Interviewer: The target is a Hcy-binding domain-containing protein from Miridae, and the sequence here may be just one domain of it.
Target sequence: MHVFNVFPDIIVAGAVGSINAWRADGSEYSGEFCSGISRKDYISKHRPRVQALVDGGIDFFAFETLPCSEEALALIDLLKEFPGVKGWISFFGRNTTEISNGEKFAEAAIKCWERGRDQLVAVGVNCLDPAWVTPLFLSLKAADPTVPFVAYPNSGEKYDTAAKKWTPCESQKSVADYLPEWLDMGIAYVGGCCRNSAKDLRDMKRALDAWKEGRN
Starting nanobody, 124 residues: QVQLVESGGGLVQPGGSLRLSCAASGFTLSAILVAWFRQAPGKEREGVSWLNSIIGSITYVDSVKDRFTISRHNANNTVYLQMNMLKPEDTAIYYCAAYTGIFISAGLLFVAYWGQGTQVTVSS

Backbone model:
Amino acid sequence: MHVFNVFPDIIVAGAVGSINAWRADGSEYSGEFCSGISRKDYISKHRPRVQALVDGGIDFFAFETLPCSEEALALIDLLKEFPGVKGWISFFGRNTTEISNGEKFAEAAIKCWERGRDQLVAVGVNCLDPAWVTPLFLSLKAADPTVPFVAYPNSGEKYDTAAKKWTPCESQKSVADYLPEWLDMGIAYVGGCCRNSAKDLRDMKRALDAWKEGRN
Amino acid sequence: QVQLVESGGGLVQPGGSLRLSCAASGFTLSAILVAWFRQAPGKEREGVSWLNSIIGSITYVDSVKDRFTISRHNANNTVYLQMNMLKPEDTAIYYCAAYTGIFISAGLLFVAYWGQGTQVTVSS
Repeated sequence: MHVFNVFPDIIVAGAVGSINAWRADGSEYSGEFCSGISRKDYISKHRPRVQALVDGGIDFFAFETLPCSEEALALIDLLKEFPGVKGWISFFGRNTTEISNGEKFAEAAIKCWERGRDQLVAVGVNCLDPAWVTPLFLSLKAADPTVPFVAYPNSGEKYDTAAKKWTPCESQKSVADYLPEWLDMGIAYVGGCCRNSAKDLRDMKRALDAWKEGRN
Repeated sequence: QVQLVESGGGLVQPGGSLRLSCAASGFTLSAILVAWFRQAPGKEREGVSWLNSIIGSITYVDSVKDRFTISRHNANNTVYLQMNMLKPEDTAIYYCAAYTGIFISAGLLFVAYWGQGTQVTVSS
């Protein structure tokens, strides 16, 4: 690691969520209202915050928990106004194949990657049941294995759009339990999202250390 | 499964050139951090060059600056190290490393996949 003292560079990141999250009604998870907003309207609504973060000196955007590809494409177009700033796109995954509004994840991800590949470092999913990550990743790989994937699922709980509340995940496995599998699949970026505890983080570090030692 | 395979090493005279290749399978190099390291006999592994796709930067250690060039060829998922004006002190096993980012609440950690290495020998 210390030969890495020239690497990694310091990276200043900014997280930007869906405008649906501003409603505080779970619509970023359900996909409600996505059909009523144009590309231009999404850009107009996001520009003030995105501009402020760039003025503040961020290097990287995490455009996350997005309910639909139209909002993601708008954020990519907005990002093009800031050459040299990188980012990723991550959708809310509502099951093993779809994002919040019912679009197929793989199709939405490929549209985003093709439009934004000069400034995107990955496309993926966040804030979902960790059991759904592998099927979503496989669906992307089957469609285009060159697209770099990012995932940061929840630990223990997921948002239930019907009940409008947090409910237990179907999986009994944590992010740490899946981590070796996702690393072996060539995931580009991975982490935890909502409901991850200090124990979950320690378990992730332990799993990472064991995975490193198992590779000669 | 993820693999990195270096190639292009060999024996070369001082002042000569070599081009090292790092081909990846099961892993996409274009959007992550990639580095070249080298290890001379009896020495610790040292960094040579880094390509940081997140911020778009390229870094070289001072001893190779202006002689070595790192580049990426996305169509074949390969990273290169062009080595010009080679010196005997460049003799080493050269390793490619590719880094997955691990997002933990306190920051971003990086985990390297390593290739098996390719020998470069600069000798008259």
Where on the target does this nanobody sit?

Designer: Residues are counted straight along each chain, not by an antibody scheme. CDR2 faces the target's loop from V6 to I11, with F60 close by. CDR1 lies over T146, P148 and the stretch from G186 to Y189. CDR3 runs along I187 to G191 and reaches the helix carrying L208, W211 and R215. The site is largely greasy, with a few charges such as D9, R117 and D118. Both the structures and the verdicts on binding come from computation; nothing here has been measured.

Interviewer: The first candidate has three edits: W to D at position 50, S to A at position 57 and V to I at position 111. Do they make this a weaker binder of the target?

Designer: Yes, weaker, by prediction, so the start remains the running best. In CDR2, W50 lies against the target's V6 and F7, and S57 hydrogen-bonds to D9. In CDR3, V111 touches L208, W211 and K212. With the edits, the model no longer settles on a pose it trusts, so no new contacts can be read. One likely problem is D50, which puts a negative charge where an aromatic ring met greasy residues, but the three edits can't be separated.

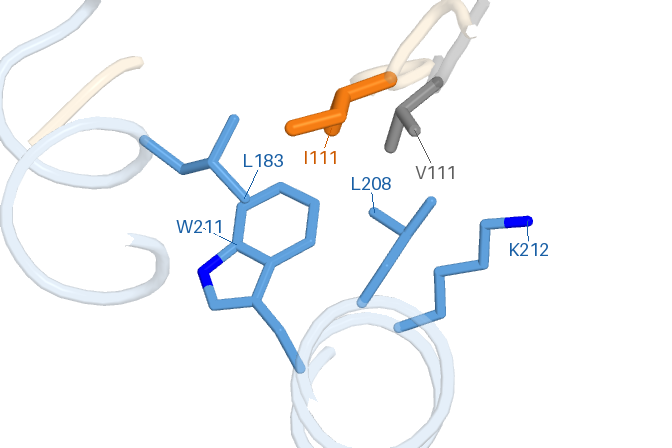
V to I at position 111, with the old side chain in gray, the new one in orange and the target's L183, L208, W211 and K212 in blue. In every panel, a dashed line is a polar contact in that particular model; the text follows the consensus of the predictions, so the two can differ.

Interviewer: Next, S to R at position 30 and T to V at position 100. In which direction do they shift predicted affinity?

Designer: Upward; affinity likely rises, and both edits join the running best. In CDR1, S30 only grazes the target's W113. R30 lies against W113 and R117 and forms a salt bridge with D118, despite the like charge of R117 nearby. In CDR3, T100 touches L183, I187 and A188 and hydrogen-bonds to the backbone of I187. V100 gives up that bond and A188 but keeps L183 and I187. The new salt bridge may help, though the pair was only tried together.

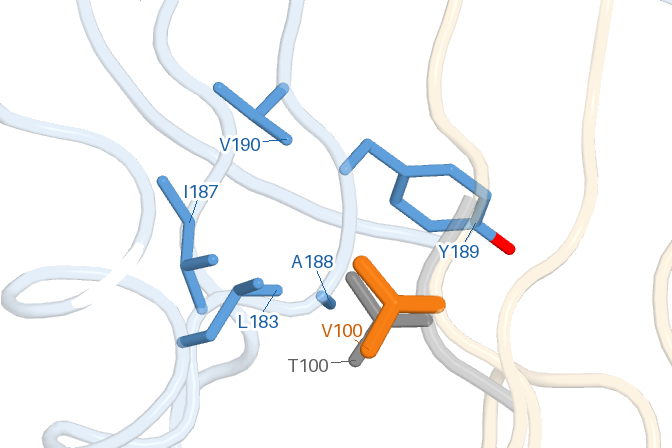
T to V at position 100, beside the target's L183, I187, A188, Y189 and V190.

Interviewer: This candidate takes R back to S at position 30, and adds S to P at position 53 and F to L at position 103. How's predicted binding affected?

Designer: It isn't, really; the computed result is about level, and the running best stays put. S30 loses the salt bridge and is back to grazing W113. In CDR2, residue 53 only skims the target's K86, as serine or proline. In CDR3, L103 keeps W88, Y152 and the paired backbone hydrogen bonds with V190, but no longer touches G191. Elsewhere V2 gains D184 and I32 gains A188, while F27 loses A188 and I104 loses L201 and M204. Gains and losses may offset each other, but the contacts don't settle it.

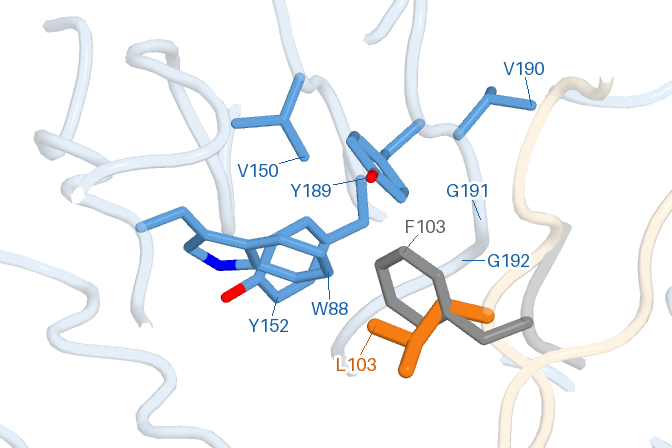
F to L at position 103, near the target's W88, V150, Y152, Y189, V190, G191 and G192.

Interviewer: Now N to S at position 52, I to Y at position 55 and L to P at position 108. Is this variant predicted to be a stronger or weaker binder than the running best?

Designer: Weaker, and by a large margin in the predictions; none of the three is kept. In CDR2, N52 hydrogen-bonds to the target's D9, and I55 nestles against D9, I11 and D59. L108, in CDR3, has only glancing contact with M1 and H2. The edited complex has no dependable pose. Tyrosine is bulkier than isoleucine and may not fit at 55, but any of the three could be responsible.

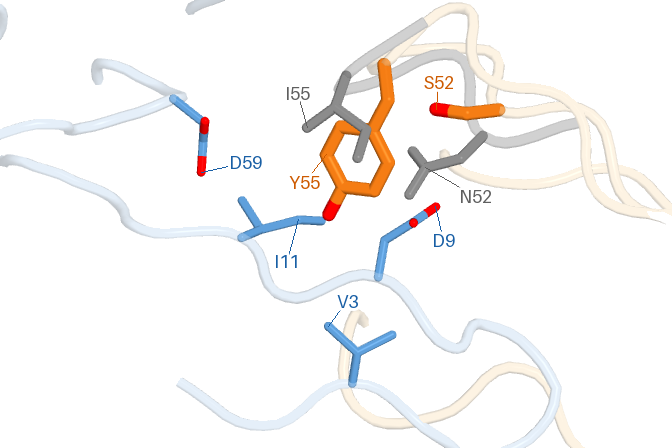
I to Y at position 55 and N to S at position 52, laid onto the earlier pose, with the target's V3, D9, I11 and D59.

Interviewer: Does combining L to G at position 33 with V to I at position 100 make a weaker binder?

Designer: Yes, far weaker, as modelled, and the running best is unchanged. L33, in CDR1, rests on the target's F7; V100, in CDR3, meets L183 and I187. No reliable complex comes back. Glycine has no side chain to offer F7, which may matter more than the modest change from valine to isoleucine, but the pair isn't separated.

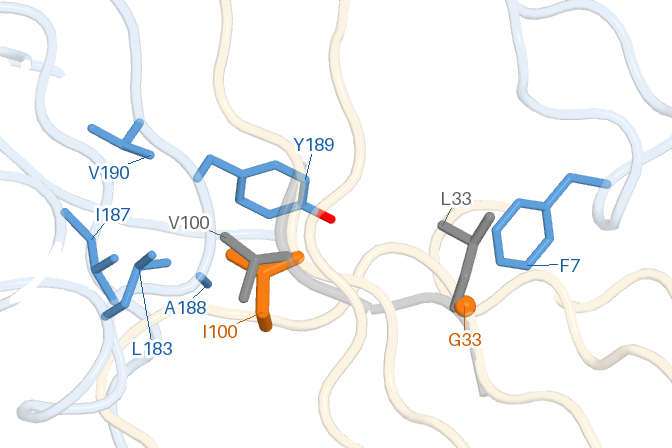
V to I at position 100 and L to G at position 33, laid onto the earlier pose, with the target's F7, L183, I187, A188, Y189 and V190.

Interviewer: Take R to N at position 30 and V to T at position 111. Which way does predicted affinity move?

Designer: Downward; affinity likely drops, and R30 and V111 stay. N30 loses the salt bridge to D118, and instead shares backbone hydrogen bonds with the target's A188 and touches Y189. T111 keeps L208 and gains hydrogen bonds to D209 and K212, but loses contact with W211. Further off, L109 reaches K205, while T28 loses its bond to the backbone of T146 and N52 its bond to D9. Those lost polar contacts may contribute; which edit costs more is unknown.

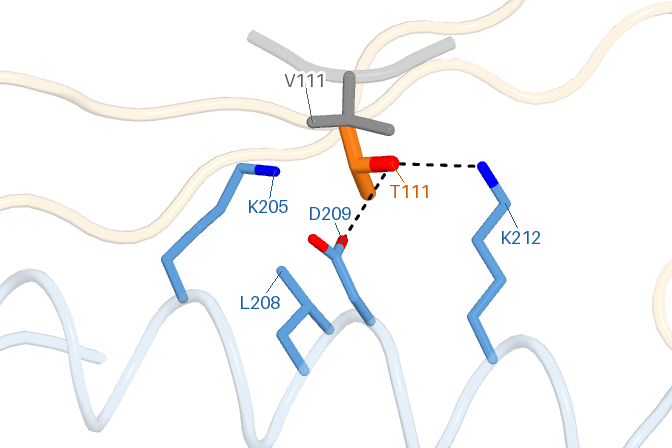
V to T at position 111, with the old binder laid onto the new pose, near the target's K205, L208, D209 and K212.

Interviewer: How's predicted binding affected by N to G at position 52 together with F to W at position 110?

Designer: Negatively, and severely, according to the model; neither edit is adopted. N52 bonds to the target's D9 from CDR2, and F110 touches V3 from CDR3. Afterwards there's no pose worth reading. Glycine can't supply a side-chain hydrogen bond to D9, a plausible part of the loss, but the larger ring at 110 arrived at the same time.

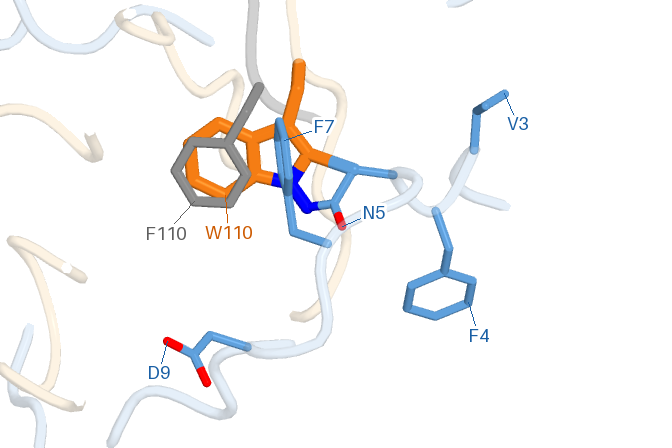
F to W at position 110, beside the target's V3, F4, N5, F7 and D9.

Interviewer: Two CDR3 edits now: Y to I at position 99 and I to M at position 104. Is this variant predicted to be stronger or weaker than the running best?

Designer: Weaker, by prediction, so both original residues stay. Y99 lies on the target's V6 and F7, whereas I99 just skims V3 and F7. M104 keeps L201 and M204 and adds G192 and N196. The whole pose shifts too: Q1 and V2 pick up R215 and W211, F27 lets go of G186 and A188, and T28 swaps the backbone of T146 for that of L183. Losing the aromatic ring near F7 may hurt, but the shift blurs the comparison.

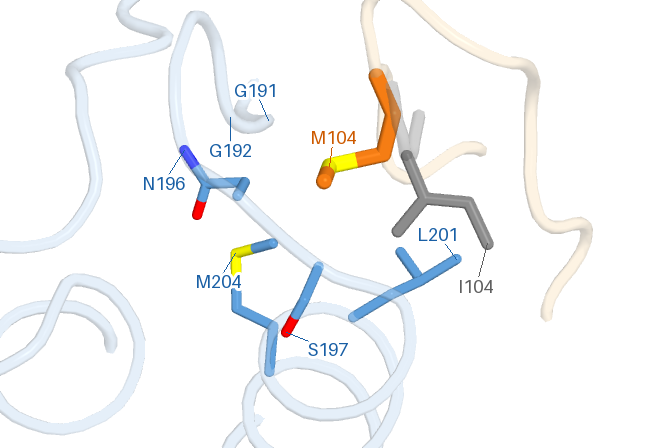
I to M at position 104, with the old binder laid onto the new pose, near the target's G191, G192, N196, S197, L201 and M204.

Interviewer: Do L to G at position 33, V to E at position 100 and F to L at position 103 make a weaker binder?

Designer: Yes, much weaker, in the predictions, and the running best holds. L33 sits on the target's F7, V100 on L183 and I187, and F103 on W88, Y152, V190 and G191. None of these contacts can be confirmed in the edited complex. E100 would set a negative charge against greasy L183 and I187, a likely penalty, though G33 and L103 came along with it.

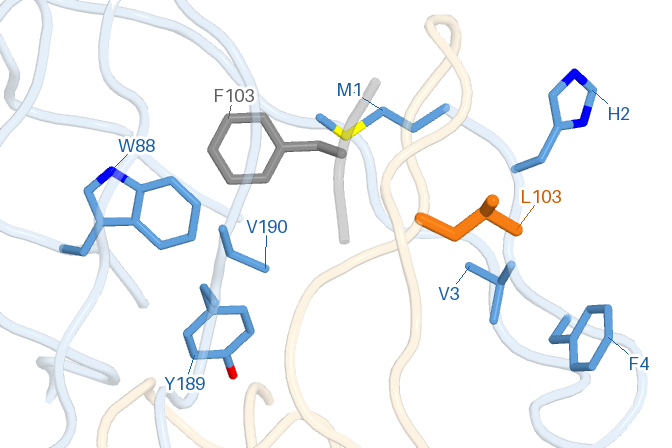
F to L at position 103, laid onto the earlier pose, with the target's M1, H2, V3, F4, W88, Y189 and V190.

Interviewer: L to K at position 33 and I to P at position 104: which direction for predicted affinity?

Designer: Downward, steeply; the expected affinity drops and neither edit stays. L33 touches the target's F7, and I104 touches L201 and M204. The model finds no convincing placement for the new version. K33 would bring a charge to a greasy contact, and proline restricts the backbone of CDR3. Either could be at fault.

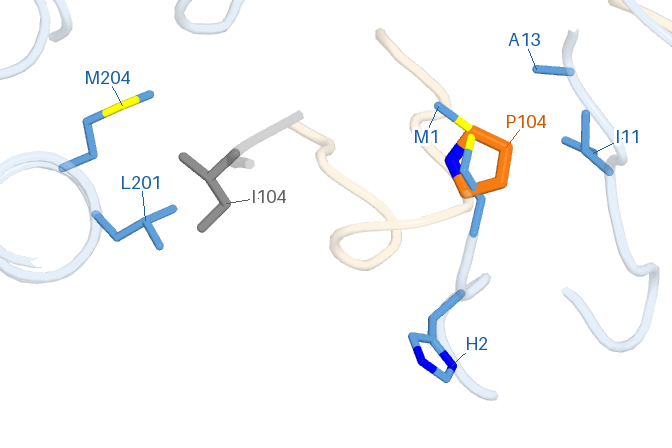
I to P at position 104, laid onto the earlier pose, with the target's M1, H2, I11, A13, L201 and M204.

Interviewer: How's predicted binding affected by A to G at position 31 and I to L at position 55?

Designer: Positively, in the model, and both enter the running best. In CDR1, G31 gives up the touches A31 made on the target's V121 and P148 but keeps its backbone hydrogen bond to Y189. In CDR2, L55 holds the same D9, I11 and D59 as isoleucine did. V2 gains D184 and I32 gains A188, while F27, I102 and I104 each lose a contact. The contact list doesn't explain the gain.

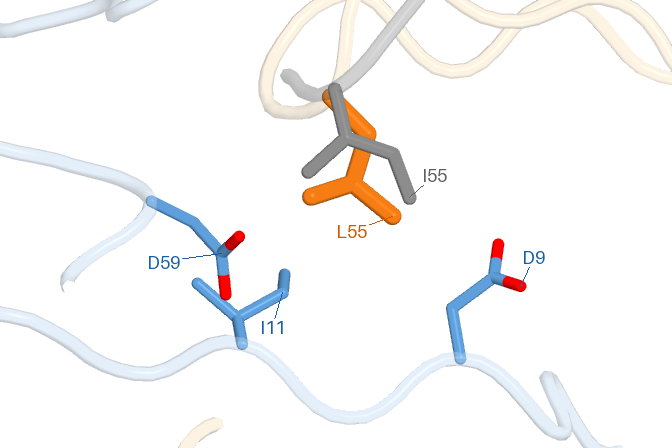
I to L at position 55, against the target's D9, I11 and D59.

Interviewer: A single edit this time: G to R at position 31. Is it predicted to be stronger or weaker than the running best?

Designer: Weaker, far weaker by prediction, so G31 stays. Glycine's backbone hydrogen bond to the target's Y189 is its one listed contact, and the arginine version has no trustworthy pose. With nothing else changed, the loss belongs to this edit. The likely reason is size: alanine and glycine are both small, and arginine is long and charged.

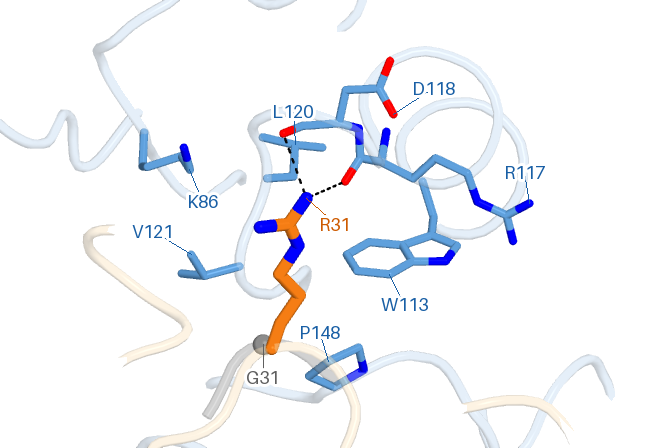
G to R at position 31, near the target's K86, W113, R117, D118, L120, V121 and P148.

Interviewer: Do L to Y at position 55 and Y to P at position 99 make a weaker binder?

Designer: Yes, far weaker, as computed, and the running best keeps L55 and Y99. L55 fits against the target's D9, I11 and D59, and Y99 against F7. Again the complex can't be placed with confidence. Tyrosine at 55 may simply be too bulky, and P99 loses the aromatic ring, but the two aren't tested apart.

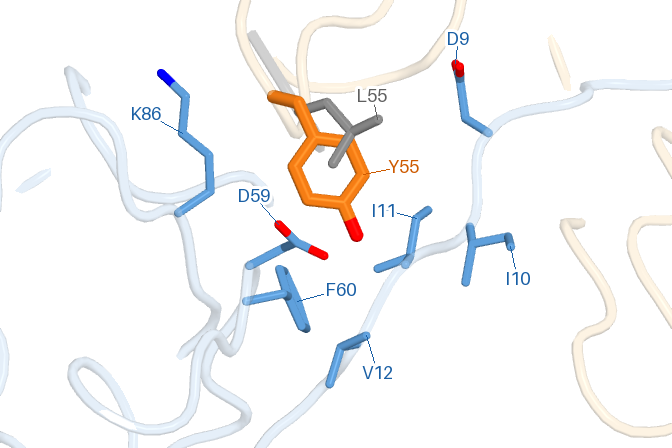
L to Y at position 55, laid onto the earlier pose, with the target's D9, I10, I11, V12, D59, F60 and K86.

Interviewer: S to E at position 57 and F to Y at position 110. Which way does predicted affinity shift?

Designer: Downward; affinity likely falls, and S57 and F110 are retained. Neither serine nor glutamate holds a steady contact at 57 here. Y110 keeps the target's F7 and even adds I11. Nothing in these contacts accounts for the drop.

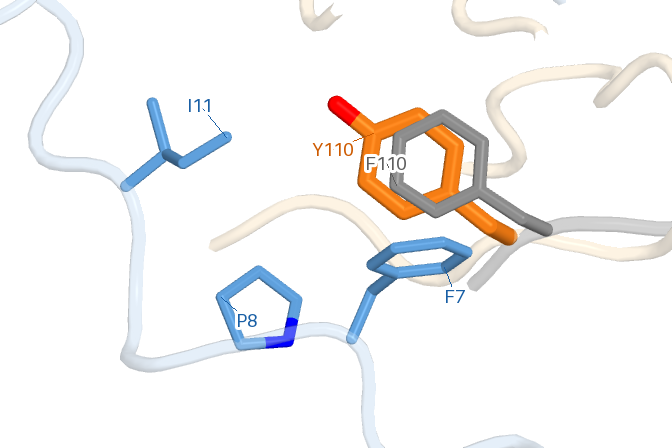
F to Y at position 110, beside the target's F7, P8 and I11.

Interviewer: Another lone edit, I to L at position 54. How's predicted binding affected?

Designer: Positively, by the model's reckoning, and L54 joins the running best. I54, in CDR2, sits among the target's I11, F60 and Y189. L54 keeps all three and adds V121, while Y113 picks up R215. The extra greasy contact is a reasonable explanation, and the gain is this edit's alone.

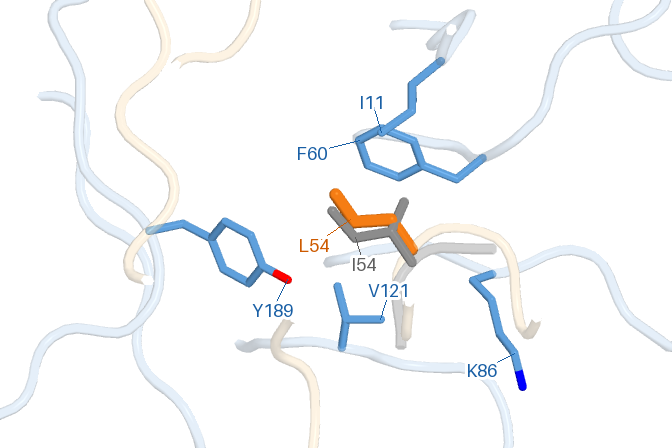
I to L at position 54, among the target's I11, F60, K86, V121 and Y189.

Interviewer: L to V at position 33 and F to L at position 103: predicted stronger or weaker than the running best?

Designer: Stronger, by prediction; both edits are taken up. V33 has no steady target contact where L33 had F7, and Y99 lets go of F7 as well. L103 keeps W88, Y152 and the paired backbone bonds with V190, minus G191. The contact list shrinks, so it doesn't explain the improvement.

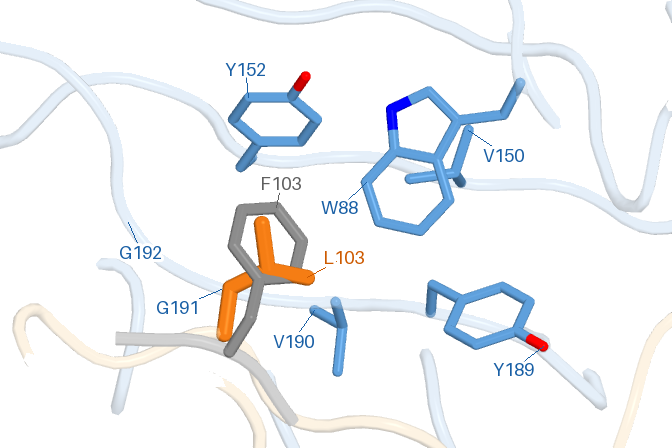
F to L at position 103, with the target's W88, V150, Y152, Y189, V190, G191 and G192.

Interviewer: And S to P at position 53, A to S at position 106 and L to I at position 108. Do these make a weaker binder?

Designer: No, a stronger one, in the predictions, and all three are adopted. P53 still only skims K86 and V121, now with Y189 too. S106, like A106, makes no steady contact. I108 lies against the target's W88, where L108 had no lasting partner. W50 also gains a hydrogen bond to D9, and L103 touches G191. The new greasy contact at W88 may help, but the credit can't be divided.

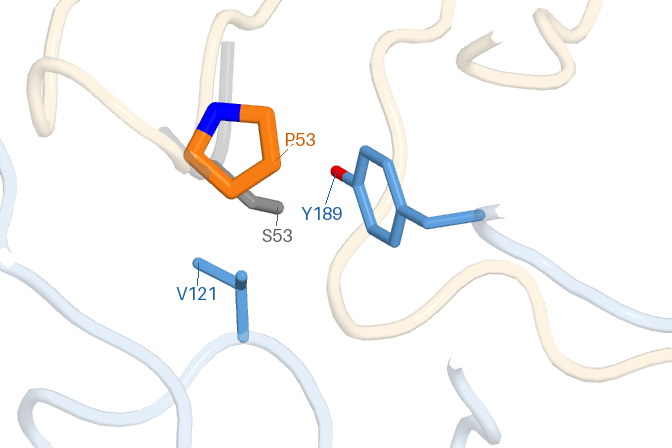
S to P at position 53, near the target's V121 and Y189.

Interviewer: So which design ends up on top?

Designer: This latest one, predicted to bind far better than the start. Whether it truly binds is unknown.
Best design: QVQLVESGGGLVQPGGSLRLSCAASGFTLRGIVVAWFRQAPGKEREGVSWLNPLLGSITYVDSVKDRFTISRHNANNTVYLQMNMLKPEDTAIYYCAAYVGILISSGILFVAYWGQGTQVTVSS

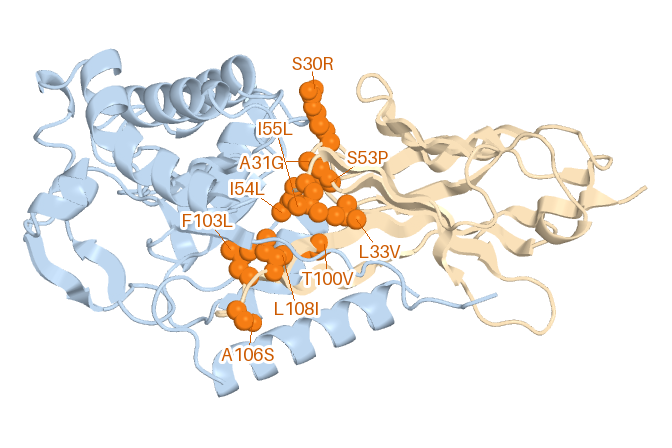
The whole complex, target in pale blue and binder in pale orange, with side chains that differ from the start as orange spheres.

Interviewer: What does this target want from a binder?

Designer: The predictions favor a greasy surface with a few well-placed polar contacts. In CDR2, leucine at 54 has the clearest support, since it was tested alone. Leucine at 55 suits I11, and tyrosine there appeared only in far weaker candidates, always with other edits. N52 and W50 both hydrogen-bond to the target's D9 in the best design, and every replacement tried at either came with a predicted loss, though never alone.

In CDR1, keep 31 small; arginine there fails by itself. Position 33 accepts leucine or valine, while glycine and lysine came with large losses in mixed candidates. Arginine at 30 came in with a gain, but a candidate with serine there held level, so it looks useful rather than essential.

In CDR3, position 100 favors valine beside L183, and 103 accepts phenylalanine or leucine, whose backbone bonds with V190 persist. Valine at 111 suits the L208 helix better than isoleucine or threonine seemed to, with other edits present each time. Y99, I104 and F110 are best left alone on this evidence.

As for what to avoid, the predictions speak against acids at 50, 57 and 100, and against proline at 99, 104 and 108, though all of these were tested in company. Proline at 53 is tolerated.